Scientist: The target is a putative death-on-curing protein from Bacillales, possibly just one domain of it.

Target sequence: MVYYLTAEEIIFLHYTIMEMYDDAEQAGIKFPDKFAWMLERPKTKLFGEEQFPSIIEKACCYYHSIATGHIFHNGNKRTALAVFVTFLDLNGYELTMTNKEAEDFTVYLAEDAKFRGNDCIQHLVRELKDYIRPIQKQKE

Our 79-residue minibinder starts as: MDDDDFVIIFKLTDGGVIIVEIPSDDEELREKIIDAFKEVGQKNGKNDGKVSKNGNYFYVELDIQEFIRLLVRLFIRRR

Co-folded model of the target and the binder:
């Protein structure tokens, strides 16, 4: 079963990140329609078939939408990385990049033209898959 | 700030800071935070200088991914 993030959870992450870097006055959703689409994108079905069936593909949907979509007034890159890492963790995966590598990759995702085309999620998955692995120990 | 309140200072390695004040009577939140500190100490490598205590003040230094895992445990999902 996939744990999808709720609007409330993503907003919580966004405001926490913004407050942490003393940017709370610039927080908030800038484009509500893009925010709503970001929530639904990982669940996309065409002709009854999931377009993003794997956890990694779904995580990349959140990451891409937030990093490139200008959804928030500010903090889109930091929020995108936070949401990406959160979704992976909730679904039993971890990102193996260092924080510096992840921050640099987020800038690259937001700026590089290859992530603006029809196959953007495919490109993103291809570059990230070797840095995403199952969490080795779960204690519950 | 009351003498009995806990103050937790989370400092990220890239300079982000958040301060959380825990009322003295919120035992459930205290227990969650204490348990989470144990987990951060374990996952922050074996050289644990990232969590320290001075009176009612807790100082926690972690990176953004460690902080996100903490938030998930405390505020988003339970295990």
């Amino acid at each position: 079963m996939v744990y999808y993030l709720t609007a409330e959870e993503i907003i919580f992450l966004h405001y926490t990140i913004m407050e942490m870097y003393d940017d709370a006055e610039q927080a908030g959703i800038k484009f509500p329609d893009k925010f709503a689409w970001m929530l639904e994108r990982p669940k996309t079905k065409l002709f009854g078939e999931e377009q993003f069936p794997s956890i990694i593909e779904k995580a990349c949907c959140y990451y891409h939408s937030i990093a490139t979509g200008h959804i928030f007034h500010n903090g889109n890159k930091r929020t995108a990385l936070a949401v990406f890492v959160t979704f992976l963790d909730l679904n039993g995966y971890e990102l193996t990049m260092t924080n510096k590598e992840a921050e640099d990759f987020t800038v690259y995702l937001a700026e590089d033209a290859k992530f603006r085309g029809n196959d953007c999620i495919q490109h993103l998955v291809r570059e990230l898959k070797d840095y995403i692995r199952p969490i080795q120990k779960q204690k519950e | 700030m009351d003498d009995d309140d806990f103050v937790i200072i989370f400092k990220l390695t890239d300079g982000g800071v958040i301060i959380v004040e825990i009322p003295s009577d919120d035992e459930e939140l205290r227990e969650k935070i204490i348990d989470a500190f144990k987990e951060v100490g374990q996952k922050n490598g074996k050289n644990d200088g990232k969590v320290s205590k001075n009176g009612n003040y807790f100082y926690v230094e972690l990176d953004i991914q460690e902080f996100i895992r903490l938030l998930v445990r405390l505020f988003i999902r339970r295990r």

What is the site like?

Colleague: It is mostly helical, taking in the target's Glu9 to Tyr21 and Arg78 to Leu90, along with a stretch around Asn99. All the structures and outcomes here are model predictions, so experiments could show something different.

Scientist: What happens with histidine in place of the binder's Gly16?

Colleague: The predicted effect is negative. This position is in the binder's second strand, but the model cannot place either the starting design or the mutant on the target with confidence, so contacts offer no explanation.

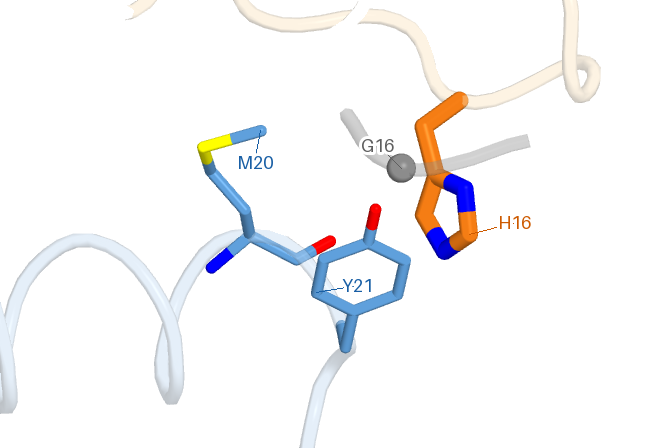
Histidine in place of binder Gly16 near target Met20 and Tyr21, with the old side chain gray, the new one orange and target residues blue. Here and below, any dashes link polar atoms that lie close in one sampled model; only those that persist from model to model count as bonds in the text.

Scientist: And isoleucine in place of Phe67, in the binder's second helix?

Colleague: Predicted affinity decreases. An aromatic ring gives way to a smaller, branched side chain, but the docking remains too uncertain to say why that matters.

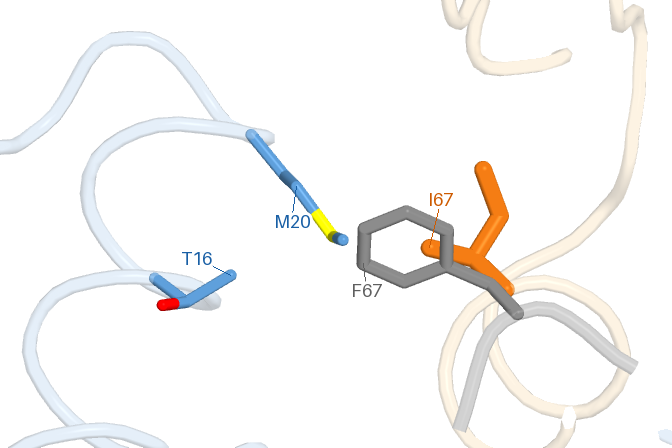
Isoleucine in place of binder Phe67, with target Thr16 and Met20.

Scientist: What about lysine in place of Leu71, on the same helix?

Colleague: That mutant is less likely to bind, by the model. It puts a charge where a hydrophobic side chain was, though there is still no reliable complex to interpret. The starting design remains the current lead.

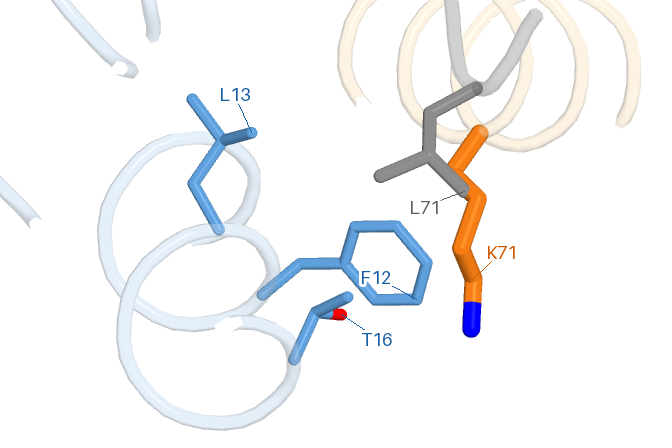
Lysine in place of binder Leu71, with target Phe12, Leu13 and Thr16.

Scientist: How does phenylalanine in place of Ile64 fare?

Colleague: The modelled interface improves greatly. The binder now takes up a definite position, with Phe64, in its second helix, nestled against the target's Ile17, Tyr21, Leu81 and Ala82. A broad, flat ring probably fills this hydrophobic pocket in a way isoleucine cannot. This mutant becomes the current lead.

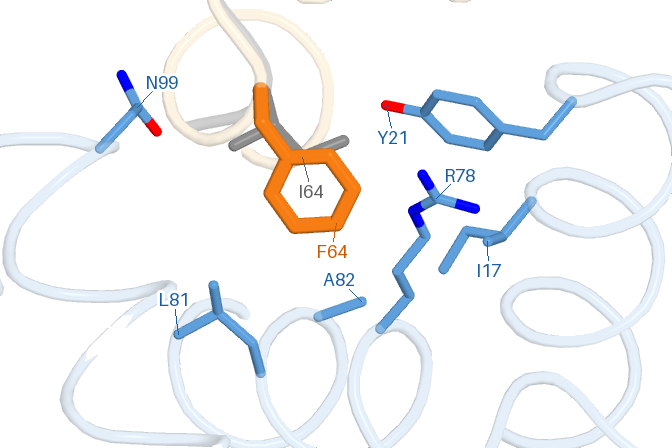
Phenylalanine in place of binder Ile64, with target Ile17, Tyr21, Leu81 and Ala82.

Scientist: On that lead, what about aspartate in place of Lys43, methionine in place of Phe67 and tyrosine in place of Arg77?

Colleague: Together, their predicted effect is negative. Position 43, in the first helix, stays clear of the target. Phe67 rests on the target's Thr16 and Met20, whereas methionine keeps only Met20. Loop residue Arg77 grazes the target's Asp89 and Leu90, and tyrosine only Leu90. The binder's Gln65 also loses a hydrogen bond to target Asn99. These losses may outweigh a new salt bridge from binder Arg73 to Asp89, but no single swap can be blamed.

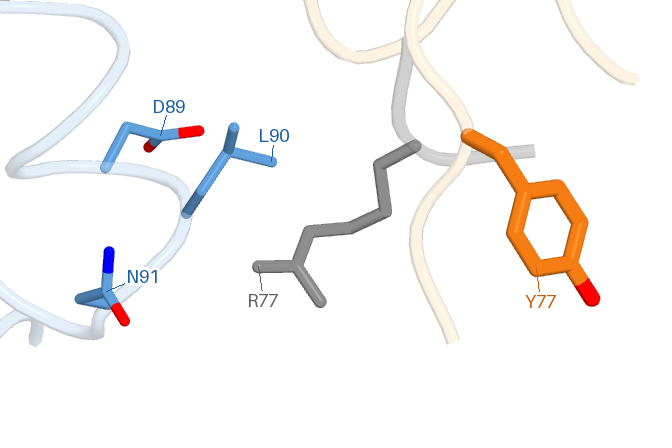
Tyrosine in place of binder Arg77, with target Asp89, Leu90 and Asn91.

Scientist: Suppose histidine in place of Gly16 goes into the current lead?

Colleague: Predicted affinity decreases. Glycine only brushes the target's Met20 and Tyr21, while histidine leans on Tyr21. However, the binder's Val17 loses its backbone hydrogen bond with Met20, its Asp14 comes off Tyr21, and its Ile18 comes off target Glu19. In this setting, the added bulk seems to displace the strand.

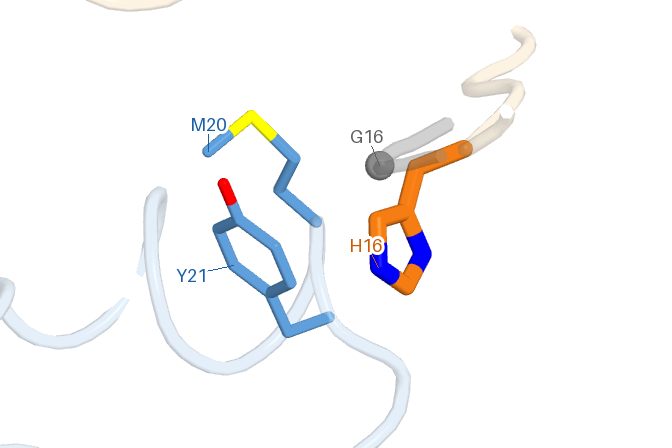
Histidine in place of binder Gly16, with target Met20 and Tyr21.

Scientist: What comes of leucine in place of Ile68, lysine in place of Phe75 and asparagine in place of Arg77?

Colleague: The modelled interface deteriorates. Leucine preserves the second helix's contact with target Ala82 and Val85. But lysine gives up Phe75's contact with target Phe12, asparagine makes no lasting contact, and binder Leu71 leaves target Thr16. Losing the pair of aromatic rings is a plausible cause, though it isn't tested separately.

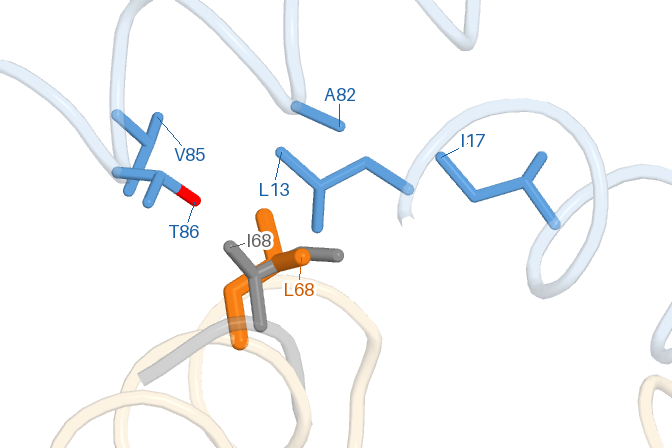
Leucine in place of binder Ile68, with target Ile17, Ala82, Val85 and Thr86.

Scientist: Take glutamate in place of Asp63, arginine in place of Gln65 and tyrosine in place of Phe67.

Colleague: By the model, that mutant is far less likely to bind, and its placement becomes uncertain. In the current lead, loop residue Asp63 and helix residue Gln65 both hydrogen-bond to target Asn99, and Gln65 also bonds to the backbone of target Met97. Longer side chains may not fit there, or tyrosine's hydroxyl may be unwelcome beside Met20. The causes can't be separated.

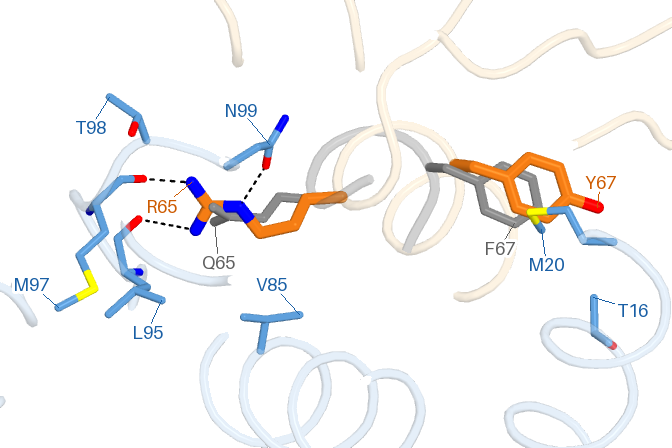
Arginine in place of binder Gln65 and tyrosine in place of Phe67, with target Thr16, Met20, Met97 and Asn99.

Scientist: What does leucine in place of Gln65 do alone?

Colleague: Predicted affinity is about unchanged. Glutamine's side-chain hydrogen bonds go, as does the one from binder Asp63 to target Asn99. In return, leucine lies against the target's Leu81, Val85 and Asn99. Its backbone still bonds to Asn99, now joined by that of binder Phe64. Hydrophobic contact apparently makes up for the lost polar bonds. The current lead keeps Gln65.

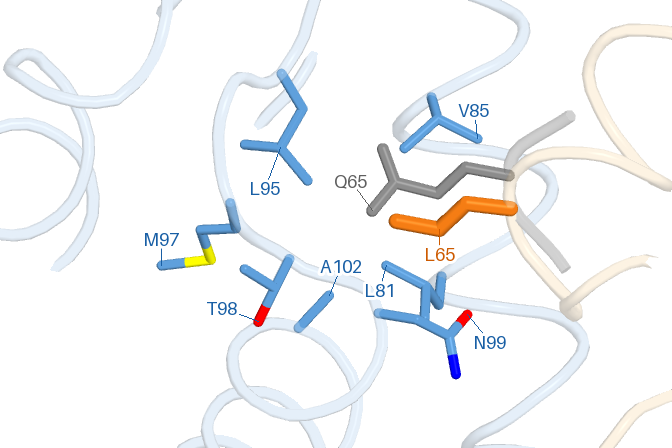
Leucine in place of binder Gln65, with target Leu81, Val85, Met97 and Asn99.

Scientist: And histidine in place of Gln65, glutamine in place of Arg69 and isoleucine in place of Leu71?

Colleague: The predicted effect is strongly negative, and the model loses track of where the binder sits. In the current lead, Arg69 only skims target Val85 and Asp89, while Leu71 rests on target Thr16. Since leucine is tolerated at 65, losing glutamine's bonds seems an insufficient explanation. Histidine's rigid ring might fit poorly, or the other swaps might disturb the helix.

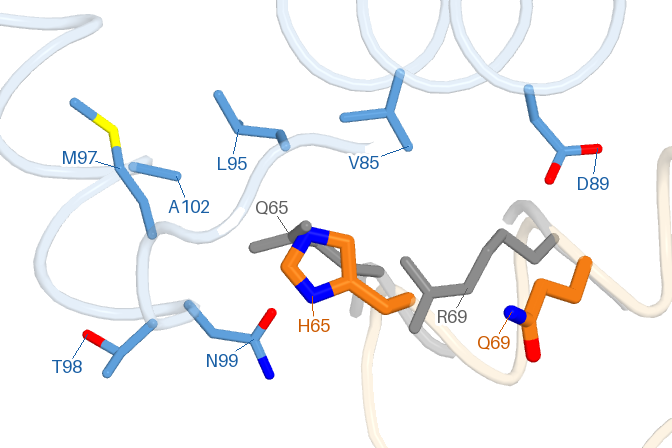
Histidine in place of binder Gln65 and glutamine in place of Arg69, with target Val85, Asp89, Met97 and Asn99.

Scientist: How about lysine in place of Asp3, leucine in place of Gln65 and threonine in place of Val72?

Colleague: The predicted effect is roughly neutral, so the current lead stands. Position 3, in a loop, is off the interface either way, and Leu65 makes the same trade as before. Threonine, in the second helix, retains valine's contacts with target Thr86 and Leu90 and adds a hydrogen bond to Thr86.

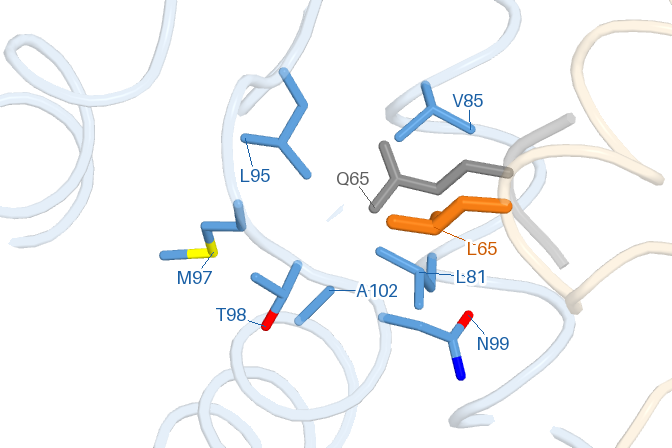
Leucine in place of binder Gln65, with target Leu81, Val85 and Asn99.

Scientist: And threonine in place of Val72 by itself?

Colleague: The mutant is about as likely to bind, by the model, and isn't carried forward. Threonine has nearly valine's shape. It keeps the old contacts, bonds to target Thr86 and touches target Asp89, which also gains a salt bridge from binder Arg73. The cost of taking these polar groups out of water may cancel the gains.

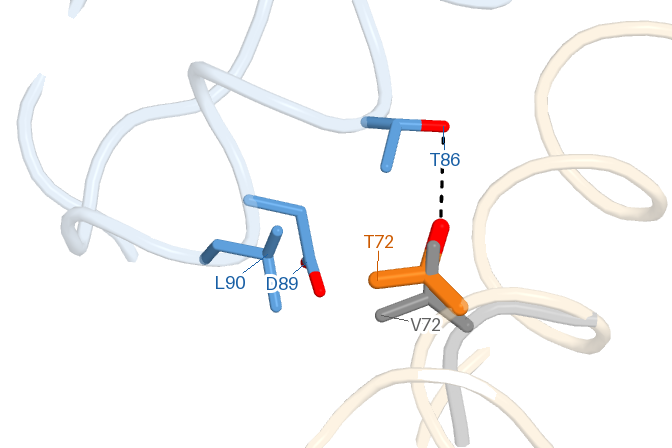
Threonine in place of binder Val72, with target Thr86, Asp89 and Leu90.

Scientist: What follows from glutamine in place of Asp63, leucine in place of Phe67 and glutamine in place of Val72?

Colleague: Predicted affinity decreases sharply, and no dependable arrangement remains. The swaps alter the binder's contacts with target Asn99, with Thr16 and Met20, and with Thr86 and Leu90. Disturbing such widely spread supports together may be too much, but their shares are unknown.

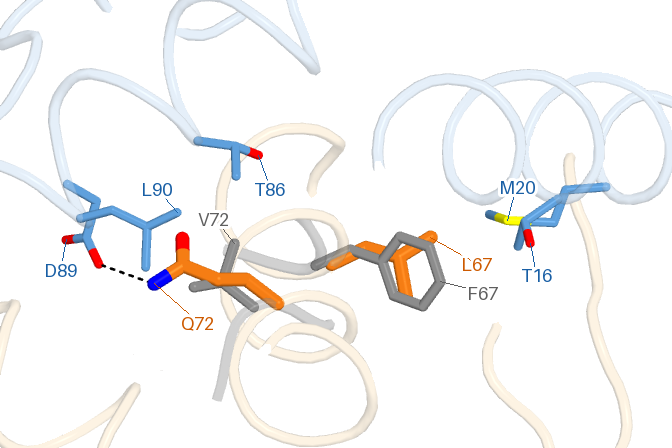
Glutamine in place of binder Val72 and leucine in place of Phe67, with target Thr16, Met20, Thr86 and Leu90.

Scientist: Consider aspartate in place of Val17, glycine in place of Lys43 and lysine in place of Val72.

Colleague: The modelled interface deteriorates. Lys72 keeps contact with target Thr86 and Leu90 and forms a salt bridge with Asp89. But position 17 loses its backbone hydrogen bond with target Met20, and binder Ile18 leaves target Glu19. Aspartate suits strands poorly, which could explain that. Gly43 is away from the target, though it could weaken its own helix.

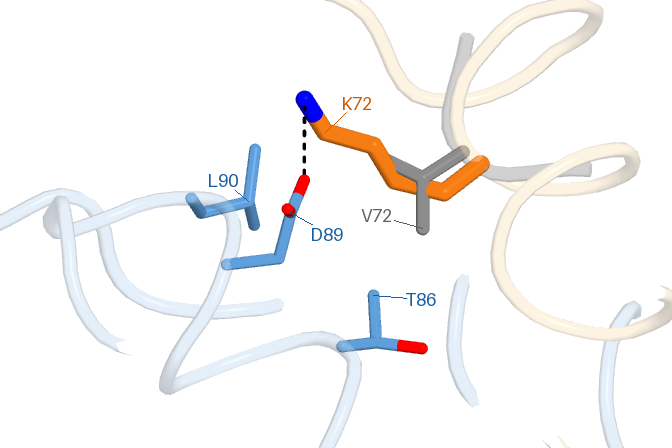
Lysine in place of binder Val72, with target Thr86, Asp89 and Leu90.

Scientist: What is the outcome with glutamine in place of Phe64?

Colleague: The mutant is much less likely to bind, by the model. The ring's contacts with target Ile17, Tyr21, Leu81 and Ala82 give way to uncertain docking. A flexible polar amide seems a poor filling for that pocket, and this single swap supports Phe64's role as an anchor.

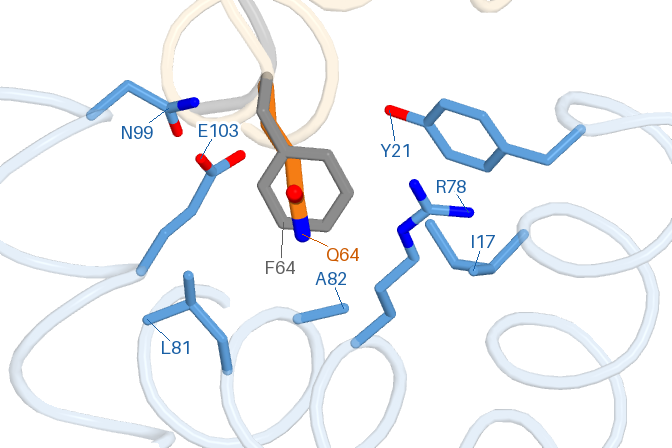
Glutamine in place of binder Phe64, with target Ile17, Tyr21, Leu81 and Ala82.

Scientist: What about serine in place of Asp14, alanine in place of Val17 and methionine in place of Phe64?

Colleague: The modelled interface deteriorates badly, leaving no trustworthy placement. In the current lead, loop residue Asp14 hydrogen-bonds to target Tyr21, Val17 pairs with the backbone of target Met20, and Phe64 fills the pocket. Methionine is hydrophobic but, like isoleucine and glutamine, has no ring. That makes it a suspect, although the other swaps could contribute.

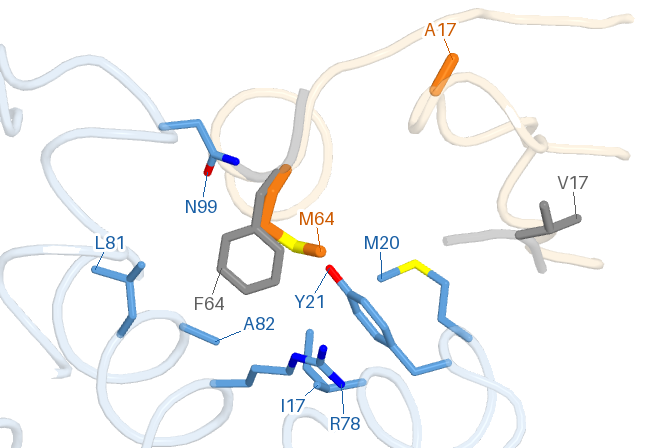
Methionine in place of binder Phe64 and alanine in place of Val17, with target Ile17, Met20, Tyr21 and Leu81.

Scientist: And histidine in place of Gly16, leucine in place of Ile18 and proline in place of Asp63?

Colleague: Predicted affinity increases greatly, making this the current lead. His16 now lies against both target Met20 and Tyr21, and Leu18 keeps isoleucine's contacts with target Glu19 and Met20. Pro63 gives up the hydrogen bond to target Asn99, but may stiffen the loop leading into Phe64. Elsewhere in the binder, Leu12 reaches Tyr21, and Arg69 rests on target Val85 and bonds to the backbone of target Leu95. Asp14 loses its hold on Tyr21 but escapes the like charge of target Glu103. Histidine alone is unfavorable, so the gain presumably comes from the other swaps or from the combination.

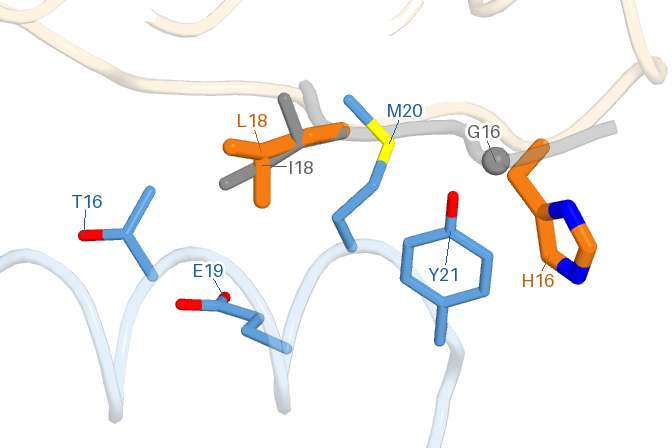
Leucine in place of binder Ile18 and histidine in place of Gly16, with target Glu19, Met20 and Tyr21.

Scientist: Which design is best overall?

Colleague: That one, carrying His16, Leu18, Pro63 and Phe64. It has a confidently modelled interface and is predicted to bind far better than the starting design.

Its sequence is: MDDDDFVIIFKLTDGHVLIVEIPSDDEELREKIIDAFKEVGQKNGKNDGKVSKNGNYFYVELPFQEFIRLLVRLFIRRR

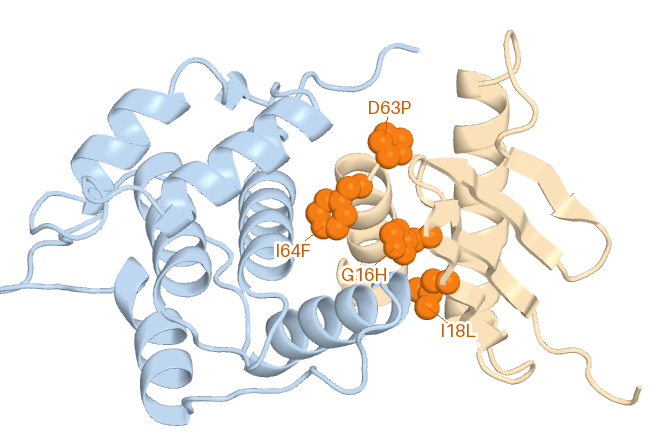
The whole final complex, with the target pale blue, the binder pale orange and side chains that differ from the start as orange spheres.

Scientist: So what does this target want from a binder?

Colleague: Above all, the predictions favor phenylalanine at binder position 64, in the pocket formed by target Ile17, Tyr21, Leu81 and Ala82. They favor a hydrophobic face along the rest of that helix: Phe67 on Met20, Ile68 on Ile17, Ala82 and Val85, Leu71 on Thr16, Val72 on Thr86 and Leu90, and Phe75 and Ile76 around Phe12.

The binder's Leu12, His16 and Leu18 cover the target's Glu19 to Tyr21, with histidine favored only alongside Leu18 and Pro63. At the polar edge, binder Gln65 and Arg69 bond to the target's backbone, and Arg77 forms a salt bridge with Asp89. Leucine at 65 and threonine at 72 are tolerated in the earlier lead, without gain.

The predictions argue against giving up the ring at 64. More tentatively, since the evidence comes mostly from combined swaps, they disfavor replacing Phe67 or Phe75, putting arginine or histidine at 65, and loosening the strand at Val17. An added hydrogen bond or salt bridge is not enough to raise predicted affinity here, and is best sought with the hydrophobic contacts intact.